Target, chorismate mutase from Maribacter: MQTEAVYSSDLTFNLEIWKRELKFHLSELDMFQKKLEEIAGREDNGQSSLDLENFQNRILIERDAIGKLLHRCRAKLGNLHSADHYKNIDGQVQYEKRPLYDDLKHYIKLHYDFKEDIMEFFLKWL

Starting binder, a nanobody numbered sequentially along its chain: QVQLVESGGGLVQAGGSLRLSCAASGSISSLAEMGWYRQAPGKQRELVAAITGDGRTIYADSVKGRFTLSRDNAKNTVYLQMNSLKPEDTAVYYCNVDYAEEYWGQGTQVTVSS

A model of the two together, with the target as the first chain:
């Protein structure tokens, strides 16, 4: 474990950006899920039912991953808010920089790959 | 639209207990985090406790062991059991739901007298 002293205001900024990124991806998954449900309701979706199940499972996996990452962000933000920030004192805290960020980067790549795949699938239904 | 209805606040003596509830109306994901923040006069709003739909919890260090958060997914409701209350727990307590979008209640006053 490698921690470094960082300004709490800098850590707060980064955690808020990471949280914002994750919430945007949730909104994209909601849009994709809604469209998948629309397609699943069509009577001519026979050959696509395995693809539909696959994409719906990938959405469930991503939502779980995002939820865990958001929980980690909220936990760290909660710890920072326990410090007395209302006095505008920007102290330093010990923070382990890489684990959460590395997991976030890994997720972002998976989400991008998923978007490419599902958008190709949606083209099939134009 | 999601509306959050808080209840259970009030005045209590130190060492006492209160139970807050927050019911969400409208559609929310079972994976959304629901919880409570509080804001005392002159302080920033701070996390008190949050719980996911699968039961993972976060507690502020200042409330661990005294407060218990639980969630009823069928009712989209969270409960905050507050035991061993201290005057420093005095604040407006806000319900929060956070997933793709974030929603806040209007707040309920908790006052702990010495």
């Amino acid at each position: 474990m490698q921690t470094e002293a960082v300004y709490s205001s800098d850590l707060t900024f980064n955690l808020e950006i990471w949280k914002r990124e994750l919430k945007f991806h949730l909104s994209e998954l909601d849009m994709f899920q809604k469209k998948l449900e629309e397609i699943a309701g069509r009577e001519d979706n026979g050959q696509s039912s395995l693809d539909l199940e696959n994409f719906q499972n990938r959405i469930l996996i991503e939502r779980d991953a995002i939820g865990k990452l958001l929980h980690r962000c909220r936990a760290k933000l909660g710890n920072l808010h326990s410090a007395d920030h209302y006095k505008n004192i920007d102290g330093q805290v010990q923070y382990e920089k890489r684990p959460l960020y590395d997991d976030l980067k890994h997720y972002i790549k998976l989400h991008y790959d998923f978007k490419e795949d599902i958008m190709e699938f949606f083209l099939k239904w134009l | 639209q999601v509306q959050l209805v808080e209840s259970g606040g009030g005045l209590v003596q130190a060492g006492g207990s209160l139970r807050l509830s927050c019911a969400a109306s409208g559609s929310i994901s079972s994976l959304a985090e629901m919880g409570w923040y509080r804001q005392a006069p002159g302080k920033q709003r701070e996390l008190v406790a949050a719980i996911t739909g699968d039961g993972r919890t976060i507690y502020a260090d200042s409330v661990k062991g005294r407060f218990t958060l639980s969630r009823d997914n069928a009712k989209n409701t969270v409960y905050l059991q507050m035991n061993s209350l201290k005057p420093e727990d005095t604040a407006v307590y806000y319900c929060n739901v956070d997933y793709a979008e974030e929603y806040w209640g209007q707040g309920t006053q908790v006052t702990v007298s010495s």

The site lay on the target's helices and was rich in basic residues, including K19, K23, R63, K68 and R74. The binder met it with all three loops, CDR1, CDR2 and CDR3. All structures and binding changes here were predicted by computation, not observed in experiments.

## Design 1

The first mutation was D to Y at position 98 in CDR3, where aspartate formed salt bridges with target K19, K23 and R74. Against the running best, still the starting binder, the variant lost on predicted affinity. No reliable pose emerged, plausibly because the basic cluster had lost its counter-charge.

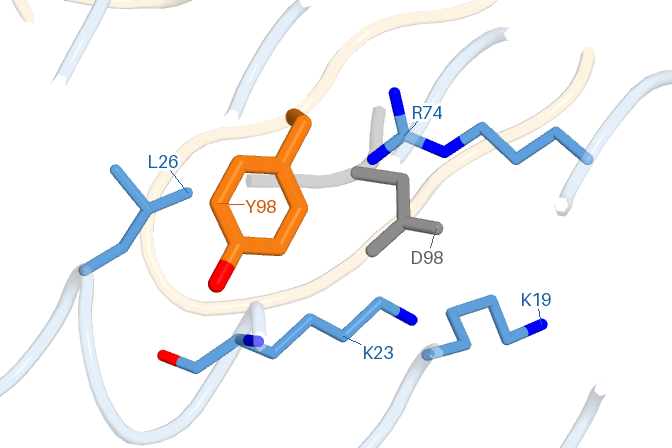
D to Y at position 98 near target K19, K23, L26 and R74, with the old side chain gray, the new orange and target residues blue. Only one of the repeated predictions is pictured each time, with dashes for its possible hydrogen bonds; the text counts only contacts that most of the models share.

## Design 2

This design combined R to S at position 56, I to Y at position 58 and D to E at position 98. In CDR2, R56 had touched target K68, and I58 target H71, R74 and A75; binder D98 bridged the basic cluster. The variant was predicted to bind far more tightly and became the running best.

Y58 lay against target A75 and G78 and hydrogen-bonded to N79, while binder E98 kept the salt bridges and added packing against target K23. Binder T52 and E102 gained contacts with target H71 and K23, respectively. Removing arginine beside target K68 may also have eased repulsion, but no mutation could be credited alone.

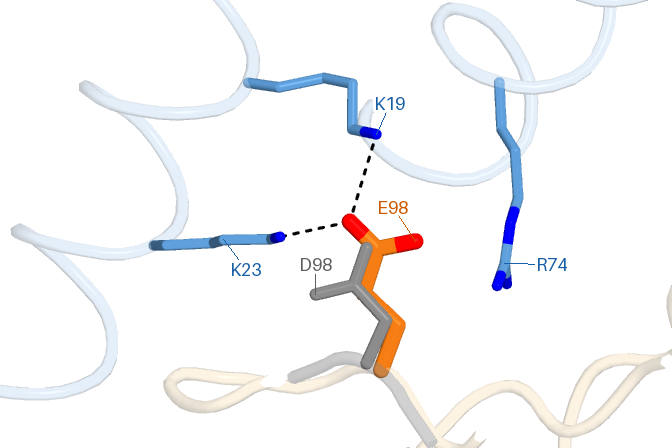
D to E at position 98, with target K19, K23 and R74.

## Design 3

E to D at position 33 shortened a CDR1 residue that hydrogen-bonded to target H71 and paired with R74. With aspartate in place, modelled engagement was far worse than for the running best. The pose was uncertain; perhaps the shorter acid could not reach its partners in this background.

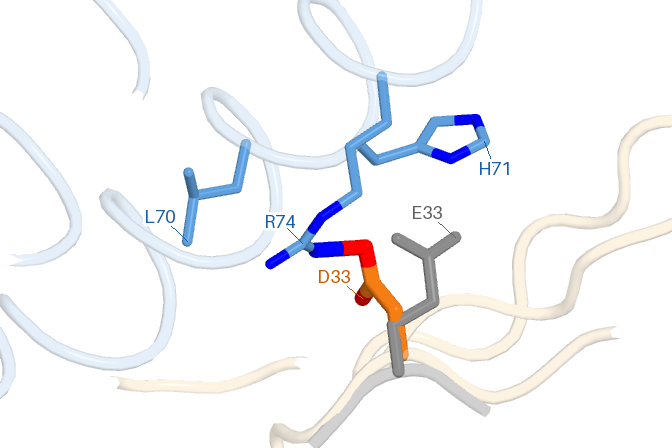
E to D at position 33, with target L70, H71 and R74.

## Design 4

L to F at position 31 enlarged a CDR1 residue resting on target R63. Predicted binding placed the variant above the running best, and it was carried forward. The ring spanned target L60, R63 and D64, probably covering more of the helix, and binder Y99 gained a hydrogen bond to target D30.

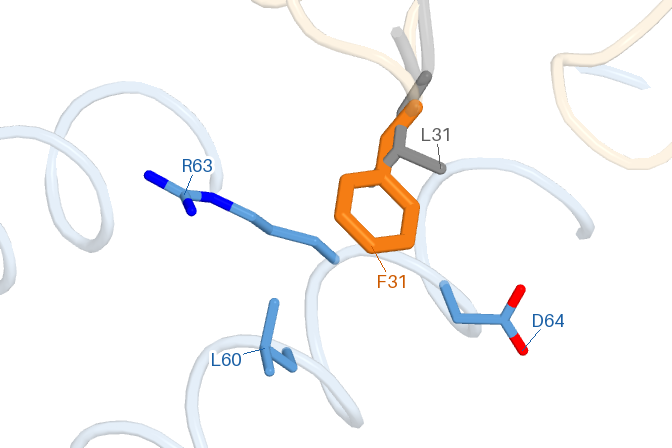
L to F at position 31, with target L60, R63 and D64.

## Design 5

The mutations were F to L at position 31, D to N at position 54 and Y to F at position 58. The old residues had, respectively, covered target L60, R63 and D64, sat near D64, and hydrogen-bonded to N79. The combination was expected to weaken the complex greatly. It gave no dependable pose, and undoing F31 probably contributed.

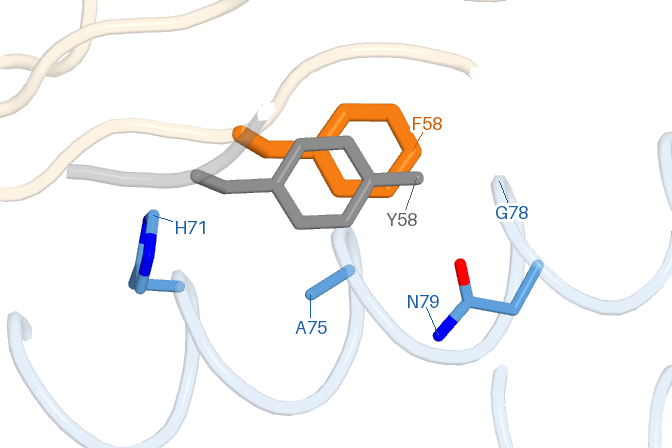
Y to F at position 58, with target H71, A75, G78 and N79.

## Design 6

E to D at position 101 altered a CDR3 residue that only grazed target K23. The variant roughly tied on predicted affinity, and the running best stayed. D101 made no lasting contact, suggesting a peripheral position.

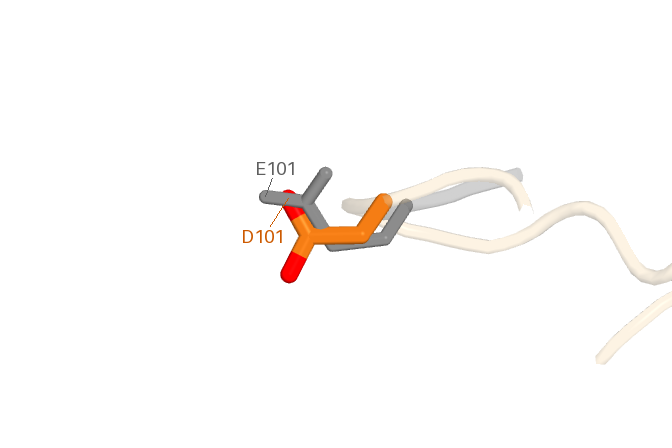
E to D at position 101, with no target residue close enough to draw.

## Design 7

E to D at position 33 was tried again, now alongside F31, with glutamate still engaging target H71 and R74. This variant was predicted to bind more tightly and became the running best.

D33 kept both partners and added packing and a backbone hydrogen bond to target R74. Binder Y99 shifted from target D30 to R63 and G67, while binder A100 left target S27. Only position 31 differed from design 3, so F31 may have seated the binder in a way that suited the shorter acid.

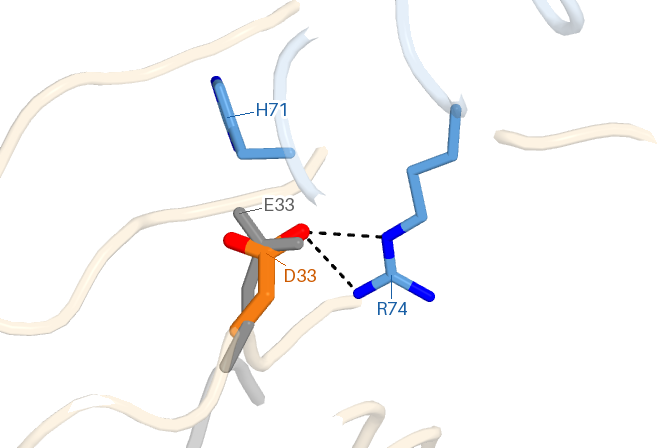
E to D at position 33, with target H71 and R74.

## Design 8

M to E at position 34 replaced a CDR1 residue that brushed target R74. With glutamate in place, predicted engagement was worse. E34 formed no salt bridge, and the contacts did not explain the loss.

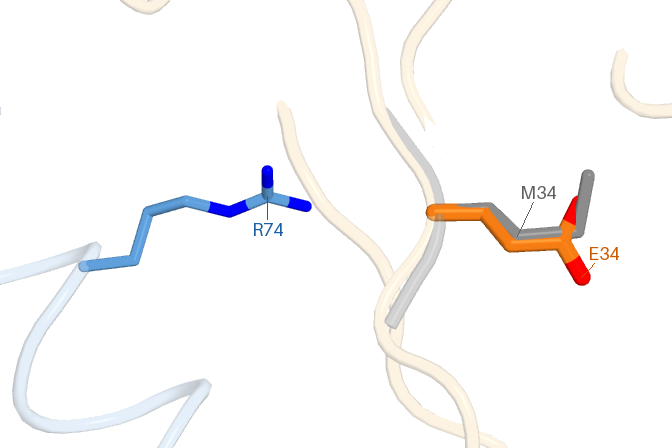
M to E at position 34, with target R74.

## Design 9

Y to N at position 58 removed a side chain that lay on target A75 and hydrogen-bonded to N79. The prediction placed it far below the running best. No clear pose resulted; asparagine was probably too small to replace the ring's packing.

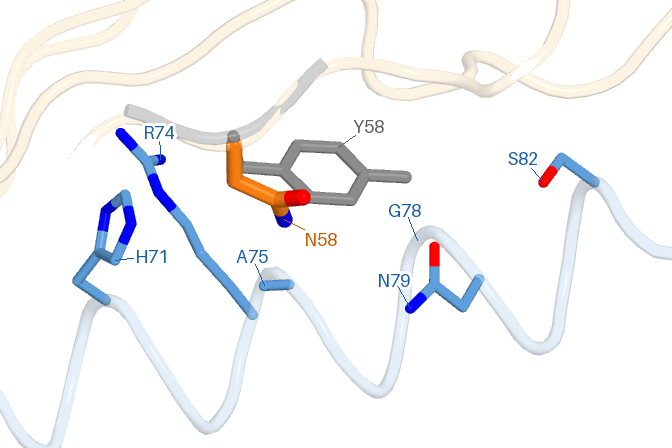
Y to N at position 58, overlaid on the earlier pose near target A75, G78 and N79.

## Design 10

Y to W at position 99 changed a CDR3 residue nestled against target L26, R63 and G67 and hydrogen-bonded to the R63 backbone. The mutation was expected to weaken the complex sharply. The binder could not be placed reliably, perhaps because tryptophan was too bulky or lacked the hydroxyl.

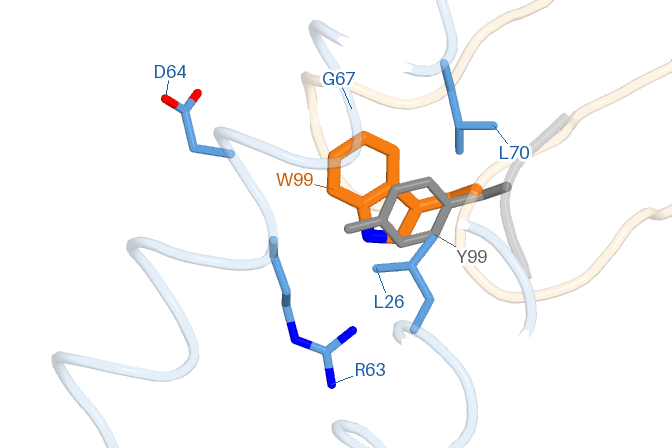
Y to W at position 99, with target L26, R63 and G67.

## Design 11

This design joined F to W at position 31, D to N at position 54 and T to V at position 57. The old residues had, respectively, covered the patch around target R63, paired with K68 and skimmed H71. Against the running best, it lost heavily on predicted affinity. Its pose was unresolved, and no single cause could be separated out.

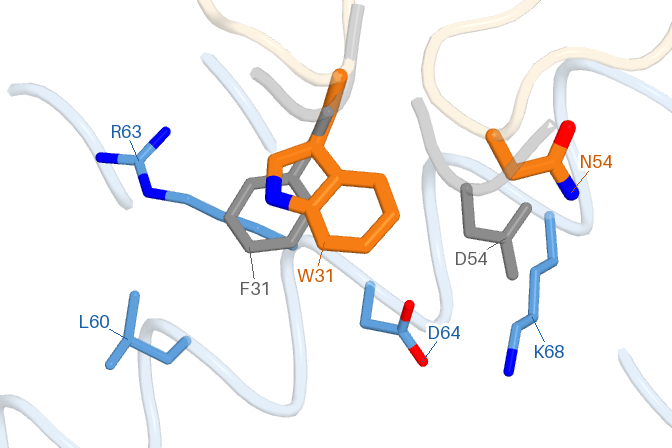
F to W at position 31 and D to N at position 54, with target L60, R63, D64 and K68.

## Design 12

D to K at position 54 reversed a charge that sat near target D64 and paired with K68. The variant was predicted to bind far less tightly. K54 bridged to target D64 but faced the positive K68, suggesting that the original pairing mattered more.

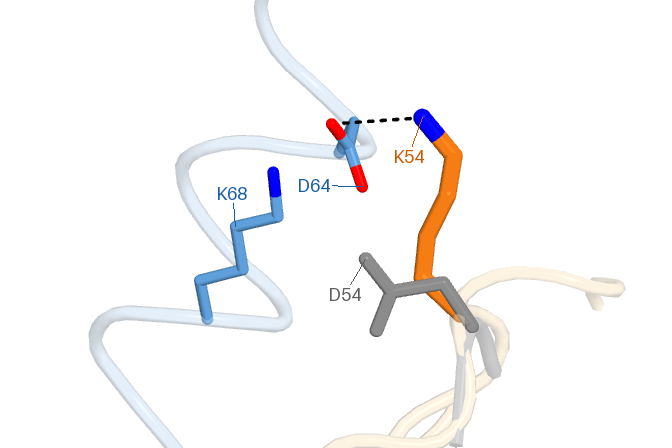
D to K at position 54, with target D64 and K68.

## Design 13

G to Q at position 35 added a side chain where CDR1 scarcely reached target R74. With glutamine in place, modelled engagement was far worse. No trustworthy pose emerged, possibly because there was little room.

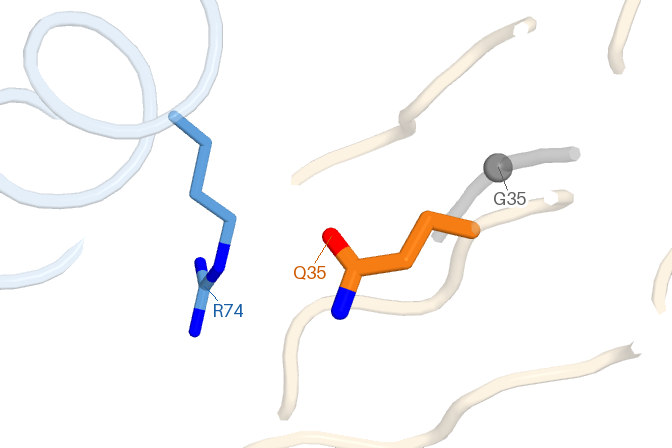
G to Q at position 35, with target R74.

## Design 14

S to G at position 56 trimmed a residue in marginal contact with target H71. Computed binding fell far below that of the running best. G56 held no steady contact, and binder D33 lost its backbone hydrogen bond to target R74. Glycine may have loosened CDR2 and disturbed its neighbors.

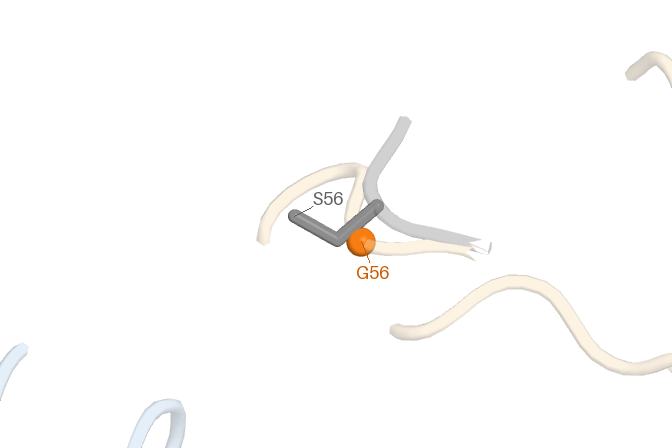
S to G at position 56, with the old binder overlaid on the new pose and no target residue in range.

## Design 15

E to Y at position 102 replaced a CDR3 acid that by now only grazed target K23. This was expected to weaken the complex greatly. The pose was uncertain and so slight a contact explained little, though longer-range attraction may have been lost.

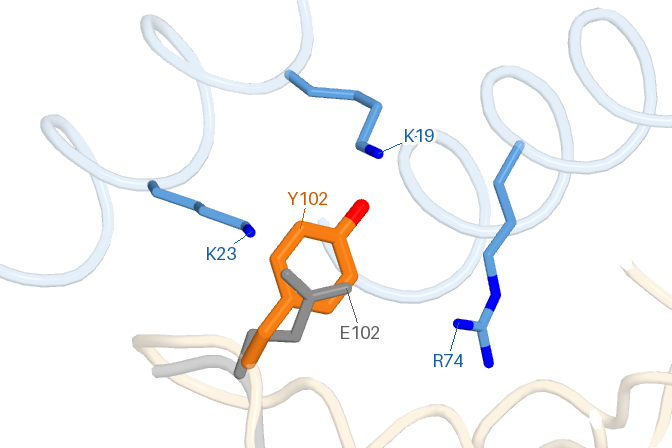
E to Y at position 102, overlaid on the earlier pose with target K19, K23 and R74.

## Design 16

F to L at position 31, Y to N at position 58 and E to D at position 98 shrank residues touching the target around R63, N79 and K23, respectively. The variant lost heavily on predicted affinity. No dependable pose was found, and N58, already damaging alone, could have accounted for that.

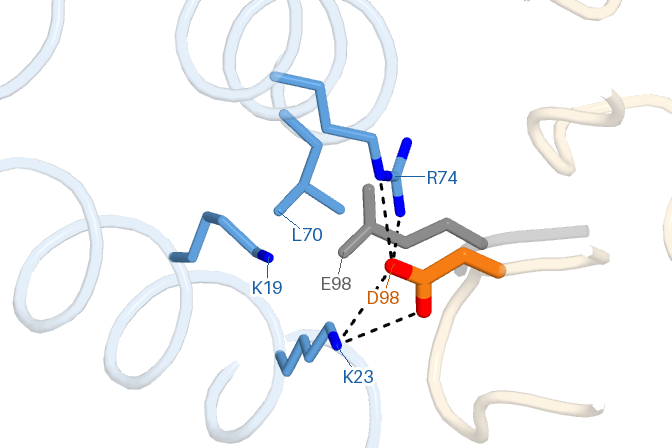
E to D at position 98, with target K19, K23, L70 and R74.

## Design 17

The mutations were T to S at position 52, Y to F at position 58 and E to D at position 98. The old residues had touched target H71, the A75 and N79 patch, and the basic cluster, respectively. The variant was predicted to bind about as tightly as the running best, which was retained.

S52 still touched target H71, binder F58 packed against target A75, G78 and N79, and binder D98 kept the salt bridges. Unless the effects offset one another, the ring at 58 and charge at 98 mattered more than the hydroxyl or the acid's length.

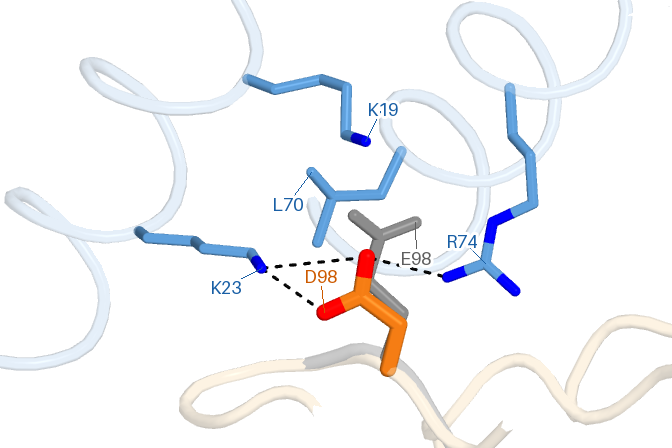
E to D at position 98, beside target K19, K23, L70 and R74.

## Design 18

S to Q at position 56, Y to G at position 58 and Y to H at position 99 came together. Serine had skimmed target H71, and the tyrosines had packed around target A75 and R63. With these in place, predicted engagement was far worse. The pose was unresolved, plausibly because both tyrosines were gone.

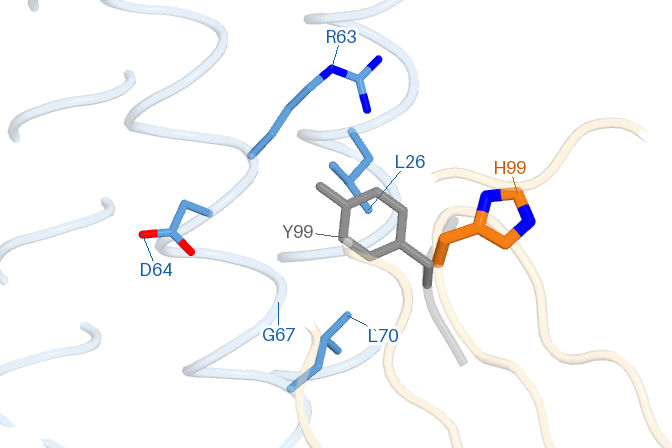
Y to H at position 99, overlaid on the earlier pose near target L26, R63 and G67.

## Design 19

E to W at position 98 replaced the acid bridging target K19, K23 and R74. The prediction placed it far below the running best. As in design 1, no reliable pose emerged, suggesting that an aromatic ring could not substitute for the charge.

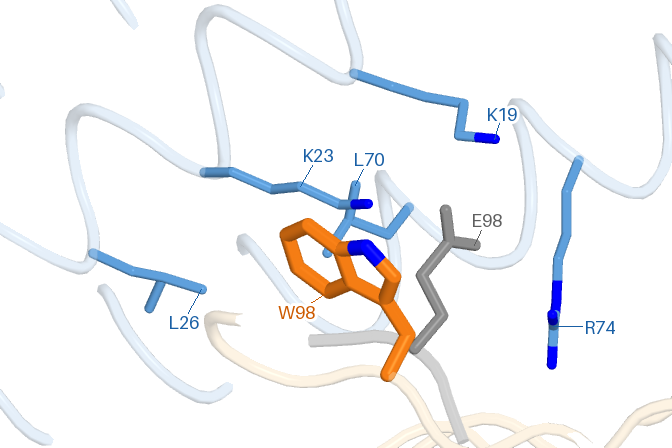
E to W at position 98, overlaid on the earlier pose near target K19, K23 and R74.

## What the predictions favored

The overall best was design 7: QVQLVESGGGLVQAGGSLRLSCAASGSISSFADMGWYRQAPGKQRELVAAITGDGSTYYADSVKGRFTLSRDNAKNTVYLQMNSLKPEDTAVYYCNVEYAEEYWGQGTQVTVSS

It carried F31, D33, S56, Y58 and E98 and was predicted to bind far better than the start, with moderate confidence in its modelled interface.

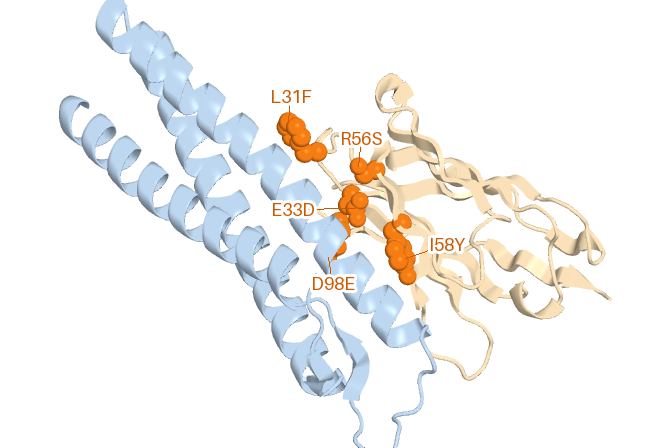
The final complex, with the target pale blue, the binder pale orange and side chains changed from the start as orange spheres.

The predictions favored acids facing the target's basic side chains: position 98 toward K19, K23 and R74, position 33 toward H71 and R74, and position 54 toward K68. Aspartate at 33 helped only once F31 was present. Around these charges, they favored phenylalanine at 31, tyrosine at 99, and tyrosine or possibly phenylalanine at 58, each lying against a target helix.

They disfavored aromatics in place of the acids at 98 and 102, lysine at 54, a small residue at 58 and tryptophan at 99. Even the binder's M34, G35 and S56, which hardly touched the target, fared better than the replacements tried.